The target is an FAD-binding domain-containing protein from the Colletotrichum acutatum species complex.

Target sequence: MVGDAAHGTLPHSGNGAAQAIEDCSVLTGIFLRLTSLNELEAAFKAYDQVRIPRSQKIVEITRSFGRLYSRDPDEIVLDEMEAEMREGGMYINGVDMEAQVESAIDAFERFKEISN

Starting binder: SEEEEERIRDVIEALVDQEFYAALVAIGGDGELREELEELGEEVKRHIRGLPNASDADFFRRIQRRVEDLAEANQ

Predicted starting complex, target first:
Amino acid sequence: MVGDAAHGTLPHSGNGAAQAIEDCSVLTGIFLRLTSLNELEAAFKAYDQVRIPRSQKIVEITRSFGRLYSRDPDEIVLDEMEAEMREGGMYINGVDMEAQVESAIDAFERFKEISN
Amino acid sequence: SEEEEERIRDVIEALVDQEFYAALVAIGGDGELREELEELGEEVKRHIRGLPNASDADFFRRIQRRVEDLAEANQ
Repeated sequence: MVGDAAHGTLPHSGNGAAQAIEDCSVLTGIFLRLTSLNELEAAFKAYDQVRIPRSQKIVEITRSFGRLYSRDPDEIVLDEMEAEMREGGMYINGVDMEAQVESAIDAFERFKEISN
Repeated sequence: SEEEEERIRDVIEALVDQEFYAALVAIGGDGELREELEELGEEVKRHIRGLPNASDADFFRRIQRRVEDLAEANQ
């Protein structure tokens, strides 16, 4: 969640427990593979690569839901609203956590090689 | 030095606590998930304490700055 202060909201605040659990899962997957403290920079880079893009997109989706609810009732097109909410919900809830953690582990291994 | 290694481990353990505390607050209550998260956080901290090899002072400063940045982002 490093570097997300510019958005004015916590990355997981709109989807509370689920995003916090994802943060912990990715952190755990990387940190339990540390073999020395010298690998911590690579670990943080891998965490950021996986969590920042998803967290920021979830913030964007959550803001889009807020805009839909704030529309003038006369401007609401129910089919478009339903489609947008379904697409956003599928992205947020459709995550494969094993794949996310595996991607973070792969990034960690790559960053260890580059940082040296 | 051994003191710098201990500081690095303490700083990283504080980061782990901060991340897991945020998750524990978000799920709330008592339950199996809460217990699993608490146990996982303790496992990660034990692993960090067992890691060999200390870095120099420049490494420590970079890690400390990273933790400070994360703390600011979570306010």

All structures and shifts in binding described here were computed, and none was checked by measurement.

## p.Arg62Glu

The prediction for p.Arg62Glu was a loss in affinity. Arg62, in the binder's third helix, had formed a salt bridge with target Glu41. Glutamate made no lasting contact, and the hydrogen bond from binder Ser55 to target Asn38 also disappeared. Trading an attractive charge pair for two acids probably explained the loss, and the starting sequence remained the working design.

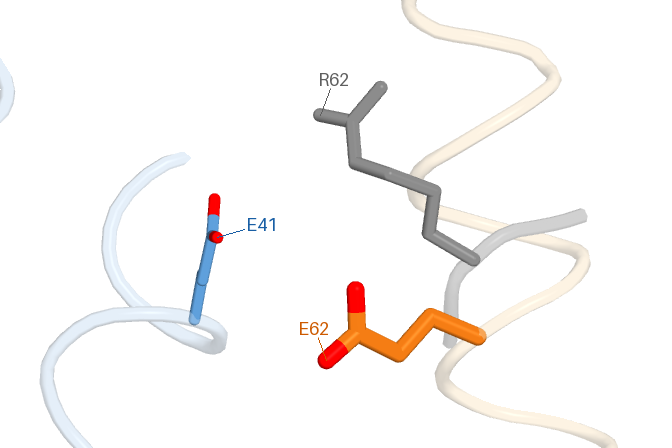
Position 62 in p.Arg62Glu beside target Glu41, with the old side chain gray, the new one orange and target residues blue. The close-ups each come from a single predicted structure, whose polar contacts are dashed; some don't hold up in repeat predictions, and the text doesn't count them.

## p.Asn74Trp

The p.Asn74Trp variant's modelled affinity was lower than the working design's. Asn74, near the end of helix 3, had been clear of the target, and tryptophan only grazed target Val2 and Asp4. Binder Glu19 gained a hydrogen bond to target Tyr47, while binder Ile8 and Ser55 lost target Leu37 and Asn38, respectively. The bulky ring may have shifted the pose without finding a pocket. Asn74 stayed.

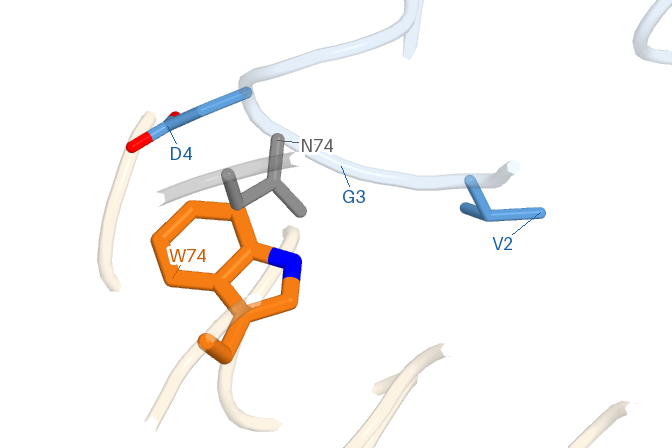
p.Asn74Trp near target Val2, Gly3 and Asp4, with the old binder superposed on the new pose.

## p.Ala73Val

The p.Ala73Val change was predicted to make no real difference to binding. Ala73, in helix 3, had brushed target Gly3 and Asp4, whereas valine rested against target His7. This peripheral contact apparently added little, and it was not carried forward.

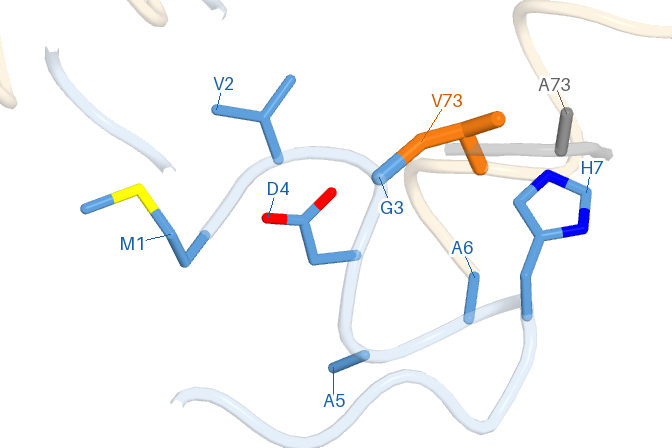
p.Ala73Val alongside target residues Met1 to His7.

## p.Glu19Phe

With p.Glu19Phe in the sequence, computed affinity was higher. Glu19, in helix 1, had touched target Leu27 but held its negative charge close to target Asp23. Phenylalanine lay against target Asp23, Leu27 and Tyr47, and binder Ile12 gained contact with target Phe31. The ring probably helped both by removing repulsion and by covering a partly hydrophobic patch. This variant became the working design.

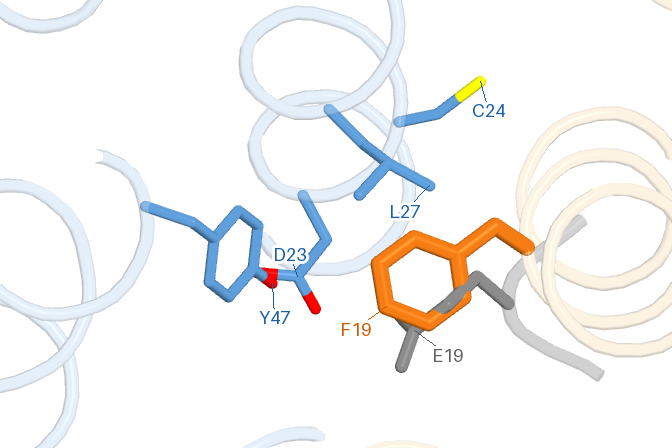
p.Glu19Phe among target Asp23, Cys24, Leu27 and Tyr47.

## p.His47Lys

Modelled with the target, p.His47Lys seemed no different as a binder. His47, in helix 2, had hydrogen-bonded to the backbone of target Phe31, Leu32 and Leu34. Lysine kept the bonds to Leu32 and Leu34 and lay along all of these residues. Either side chain could evidently act as a donor to this stretch of backbone. The working design kept histidine.

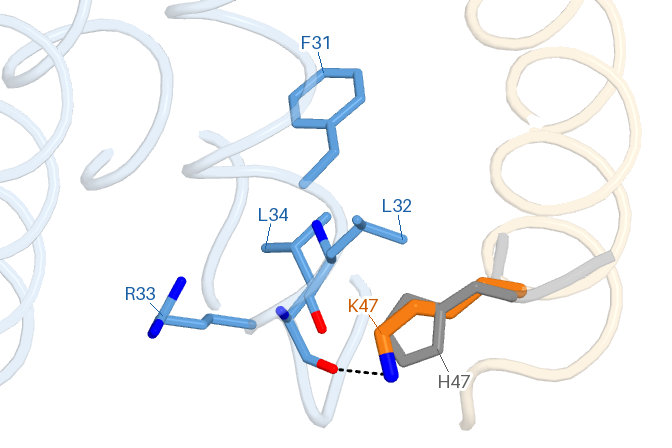
p.His47Lys next to target Phe31, Leu32, Arg33 and Leu34.

## p.Arg9Lys

For p.Arg9Lys, the forecast was no real change in affinity. Both residues leaned on target Leu37 from helix 1. A leucine side chain offers no charged partner, so the contact probably relied on the hydrocarbon stem that arginine and lysine share. Arg9 was retained.

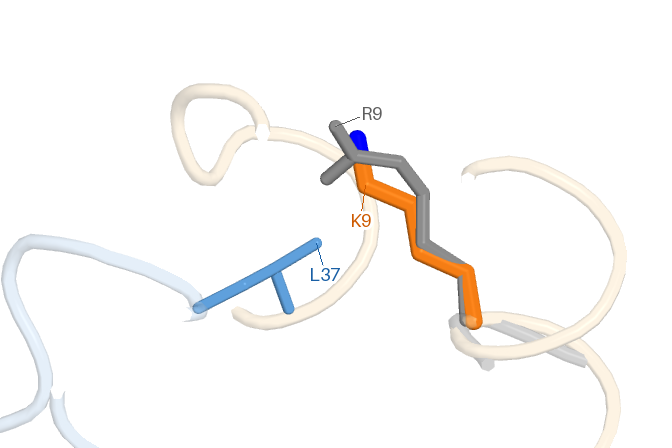
p.Arg9Lys beside target Leu37.

## p.Phe19Asn

Compared with the working design, the p.Phe19Asn variant had lower predicted affinity. Asparagine still reached target Leu27 but gave up the ring's contacts with target Asp23 and Tyr47, and binder Leu70 also lost Tyr47. Since asparagine is uncharged too, this suggested that phenylalanine contributed through its size and nonpolar surface, beyond simply removing an acid. Phe19 stayed.

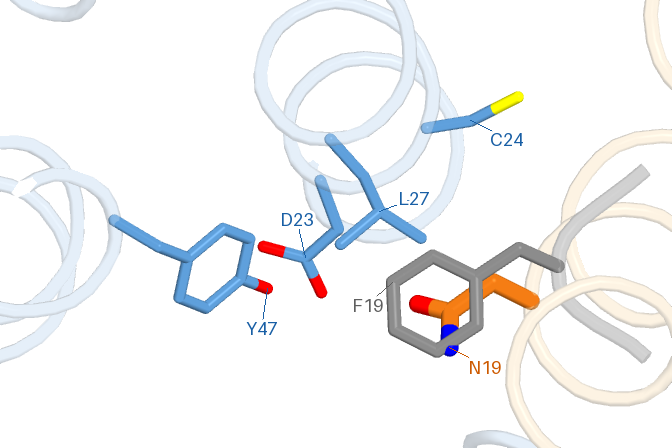
p.Phe19Asn with target Asp23, Cys24, Leu27 and Tyr47.

## p.Glu43Arg

In the model, p.Glu43Arg had little effect on binding. Glu43, in helix 2, had only skimmed target Leu32, and arginine settled against it more fully. Tolerance of a reversed charge suggested that no important charge pairing was at stake here. The change was not kept.

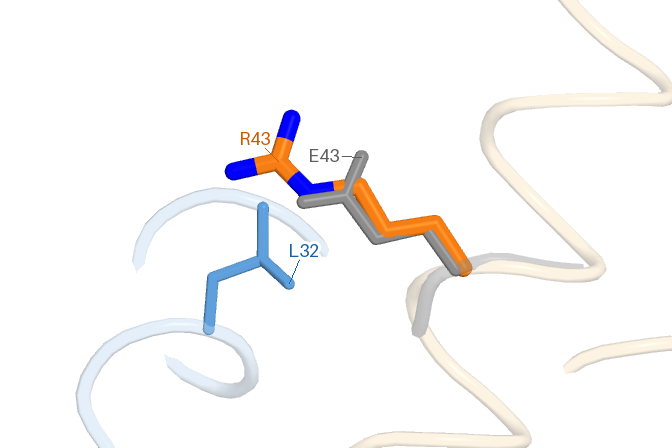
p.Glu43Arg beside target Leu32.

## p.Leu51Pro

Once p.Leu51Pro was introduced, expected affinity was far lower. Leu51, in the binder loop after helix 2, had nestled against target Leu34, Thr35, Ser36 and Leu37. The proline variant could not be placed reliably on the target, so its contacts could not be read. Proline may have both removed a hydrophobic anchor and distorted the loop. Leucine was retained.

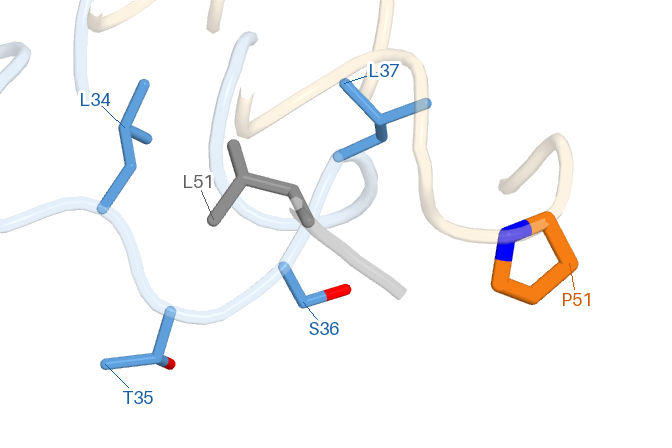
p.Leu51Pro superposed on the earlier design's pose, with target Leu34 to Leu37.

## p.Glu72Arg

The modelled p.Glu72Arg variant seemed to bind about as well as the working design. Neither residue at this helix 3 position made sustained contact with the target, which probably left the charge reversal with nothing to act on. The working design was unchanged.

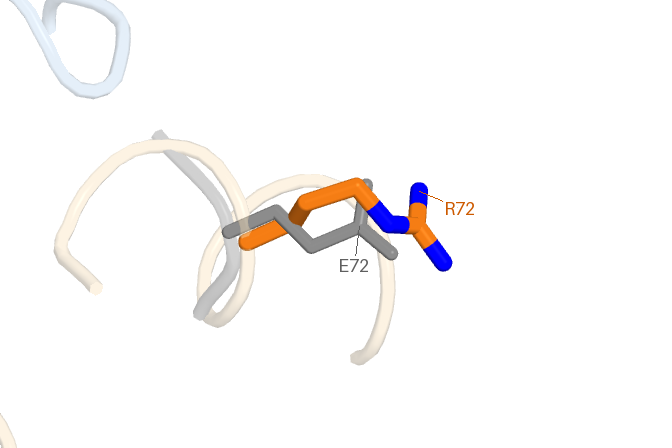
p.Glu72Arg, with no target residue near enough to be drawn.

## p.Ala23Pro

The prediction for p.Ala23Pro was essentially unchanged affinity. Binder Ala23, in helix 1, had touched target Cys24, and proline added target Ala20 and Ile21. Further along, however, binder Ala26 lost target Ala17 and Ile21, and binder Ile27 also lost Ile21. The gains and losses may have cancelled, and alanine stayed.

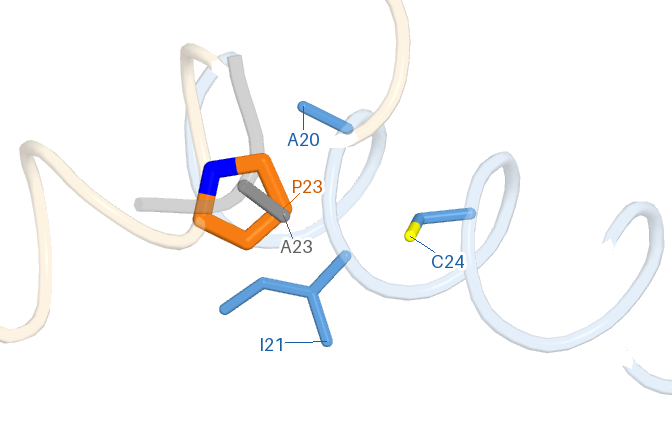
p.Ala23Pro facing target Ala20, Ile21 and Cys24.

## p.Ile12Thr

The p.Ile12Thr variant's computed affinity roughly matched the working design's. Ile12, in helix 1, had sat among target Phe31, Leu40 and Phe44, while the smaller, more polar threonine reached only Phe31. Binder Ser55 gained a backbone hydrogen bond to target Asn38, but the contacts did not clearly explain why losing hydrophobic packing cost so little. Ile12 was kept.

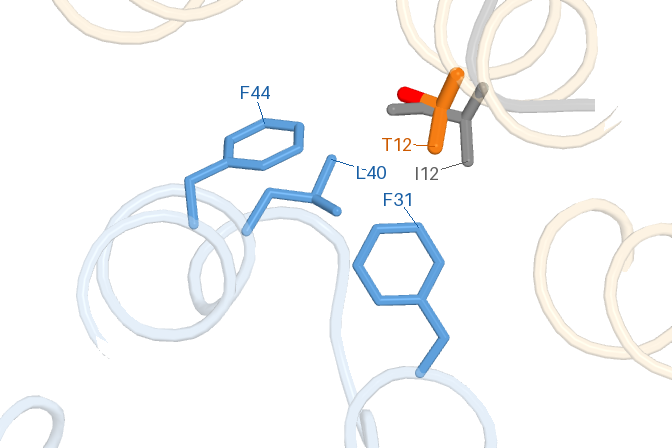
p.Ile12Thr among target Phe31, Leu40 and Phe44.

## p.Phe59Lys

Binding was predicted to be largely unaffected by p.Phe59Lys. Phe59, in helix 3, had covered target Leu37 and Asn38. Lysine left them and only brushed Ser115 and Asn116 at the target's C-terminus. The ring appeared dispensable, although the contacts did not show why. The change was not adopted.

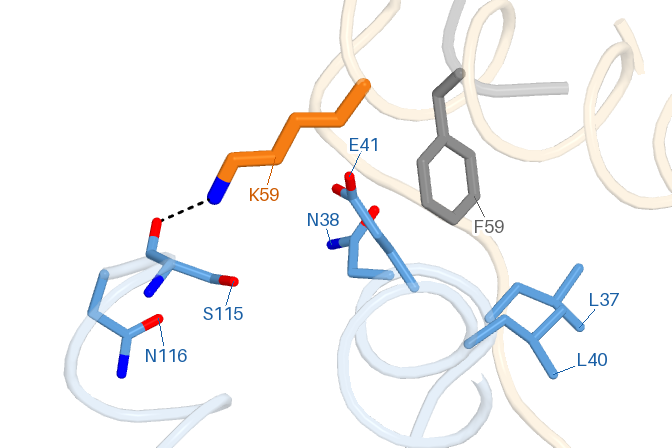
p.Phe59Lys with target Leu37, Asn38, Leu40, Glu41, Ser115 and Asn116.

## p.Ala22Ser

With p.Ala22Ser in place, modelled affinity held level. Alanine and serine alike made only glancing contact with target Ala20 from helix 1. The added hydroxyl apparently found no partner and caused no crowding, and the working design kept Ala22.

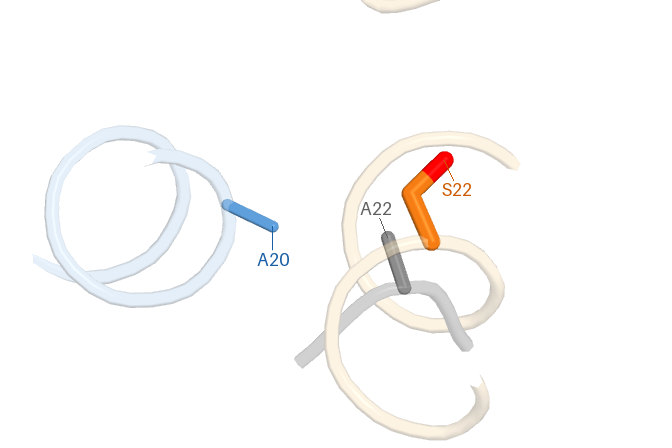
p.Ala22Ser near target Ala20.

## p.Leu40Ile

In the computed complex, p.Leu40Ile seemed neither a stronger nor a weaker binder. Binder Leu40, in helix 2, had rested on target Thr28. Isoleucine hardly reached it, but binder Val44 picked up that contact, perhaps compensating. Leucine remained.

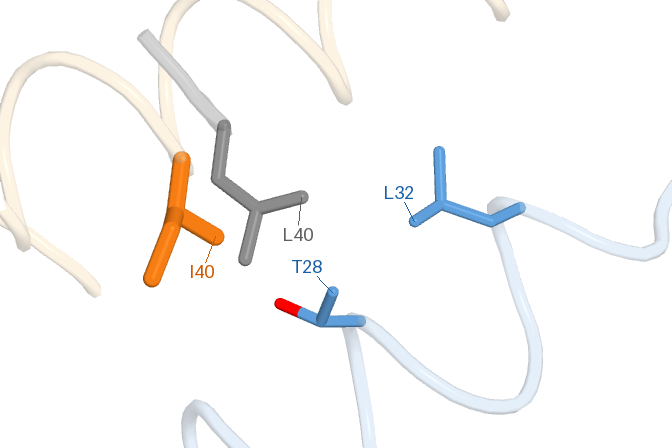
The binder's p.Leu40Ile change beside target Thr28 and Leu32.

## p.Phe20Pro

The forecast for p.Phe20Pro was a large loss in affinity. Phe20, in helix 1, had lain against target Cys24, and proline held no contact with the target. Its neighbors suffered too: binder Phe19 lost target Asp23 and Tyr47, and binder Ala23 lost Cys24. Proline lacks the backbone NH needed for helical hydrogen bonding, so it probably distorted this whole segment. The change was discarded.

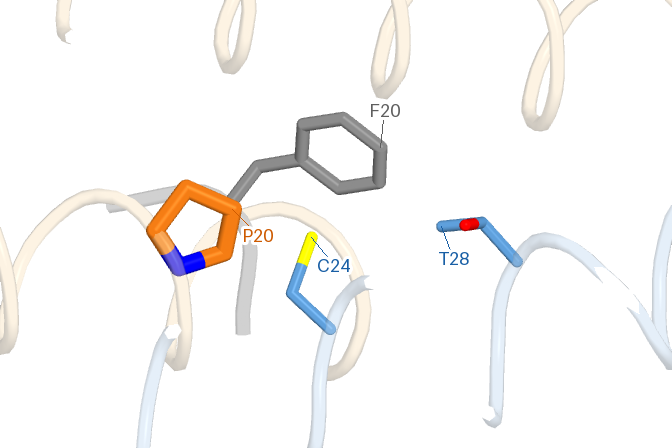
p.Phe20Pro opposite target Cys24 and Thr28.

## p.Glu43Pro

Relative to the working design, the p.Glu43Pro variant's predicted affinity was lower. Proline grazed target Leu32 much as glutamate had, while contact with target Thr28 passed from binder Leu40 to binder Phe20 and Val44. Because arginine had been tolerated here, strain in helix 2 was a likelier cause than loss of the acid. Glu43 stayed.

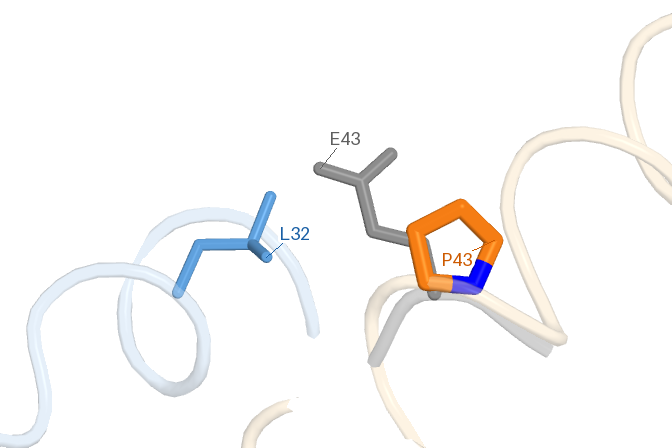
p.Glu43Pro beside target Leu32.

## p.Ala22Val

The p.Ala22Val change made no appreciable difference to computed binding. Valine, like alanine and serine, only skimmed target Ala20, though nearby contacts shifted a little. Position 22 seemed too marginal to distinguish among these small side chains, and valine was not carried forward.

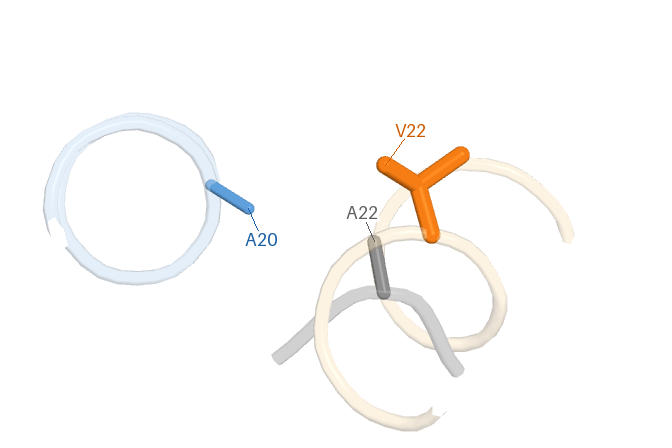
p.Ala22Val near target Ala20.

## p.Phe20Ile

Once p.Phe20Ile was in the sequence, predicted affinity was higher. Isoleucine kept phenylalanine's contact with target Cys24. Around it, binder Leu15 gained target Leu27, binder Ala23 gained target Ile21, and binder Val44 regained target Thr28. A more compact hydrophobic residue may have let the helices sit closer without the distortion inferred for proline. These contacts had also appeared separately in variants that did not improve, so that explanation remained tentative. The variant became the working design.

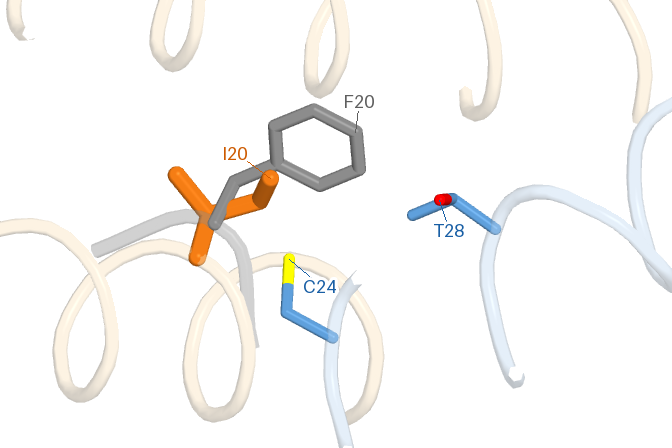
p.Phe20Ile opposite target Cys24 and Thr28.

## Final design

The best design overall carried p.Glu19Phe + p.Phe20Ile. It was predicted to bind far better than the starting sequence, and its interface was modelled with confidence.

Final binder: SEEEEERIRDVIEALVDQFIYAALVAIGGDGELREELEELGEEVKRHIRGLPNASDADFFRRIQRRVEDLAEANQ

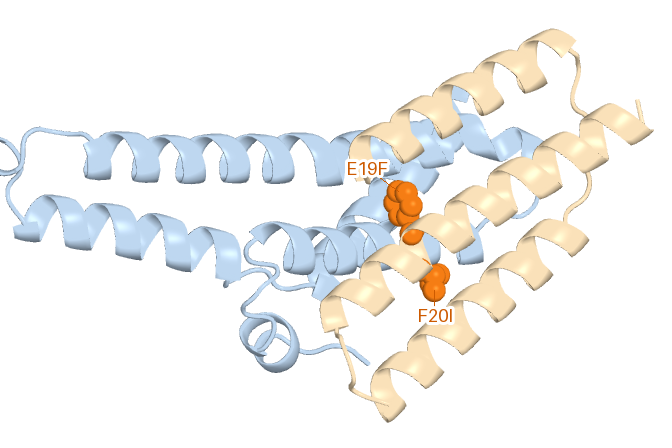
The whole final complex, with the target pale blue, the binder pale orange and the side chains changed by p.Glu19Phe + p.Phe20Ile as orange spheres.

## What the predictions favored

The predictions favored hydrophobic side chains on the face of binder helix 1 that met the target. Position 19 did best with a large aromatic ring spanning target Asp23, Cys24, Leu27 and Tyr47, and less well with an acid or a small amide. Position 20 preferred isoleucine to phenylalanine against target Cys24. The models also favored keeping Leu51 against the target's Leu34 to Leu37 stretch and a positive charge at position 62 opposite target Glu41, although each was tested with only one drastic replacement. At position 47, histidine and lysine both served as donors to the target backbone.

In the final model, binder Val16, Val44 and Ile48 covered target Phe31, binder Leu15, Ile63, Val67 and Leu70 surrounded target Phe44, and binder Arg66 formed a salt bridge with target Asp48. These positions were never varied, so their importance was inferred from structure alone. Contact did not always imply need, since binder positions 9, 12, 23, 40 and 59 each accepted a substitution, and changes at the marginal positions 22, 72 and 73 brought no gain.

The changes to avoid, on these predictions, were an acid facing target Asp23 or Glu41, tryptophan at binder position 74, and proline at binder positions 20, 43 and, above all with 20, the loop position 51. Proline was tolerated only at position 23.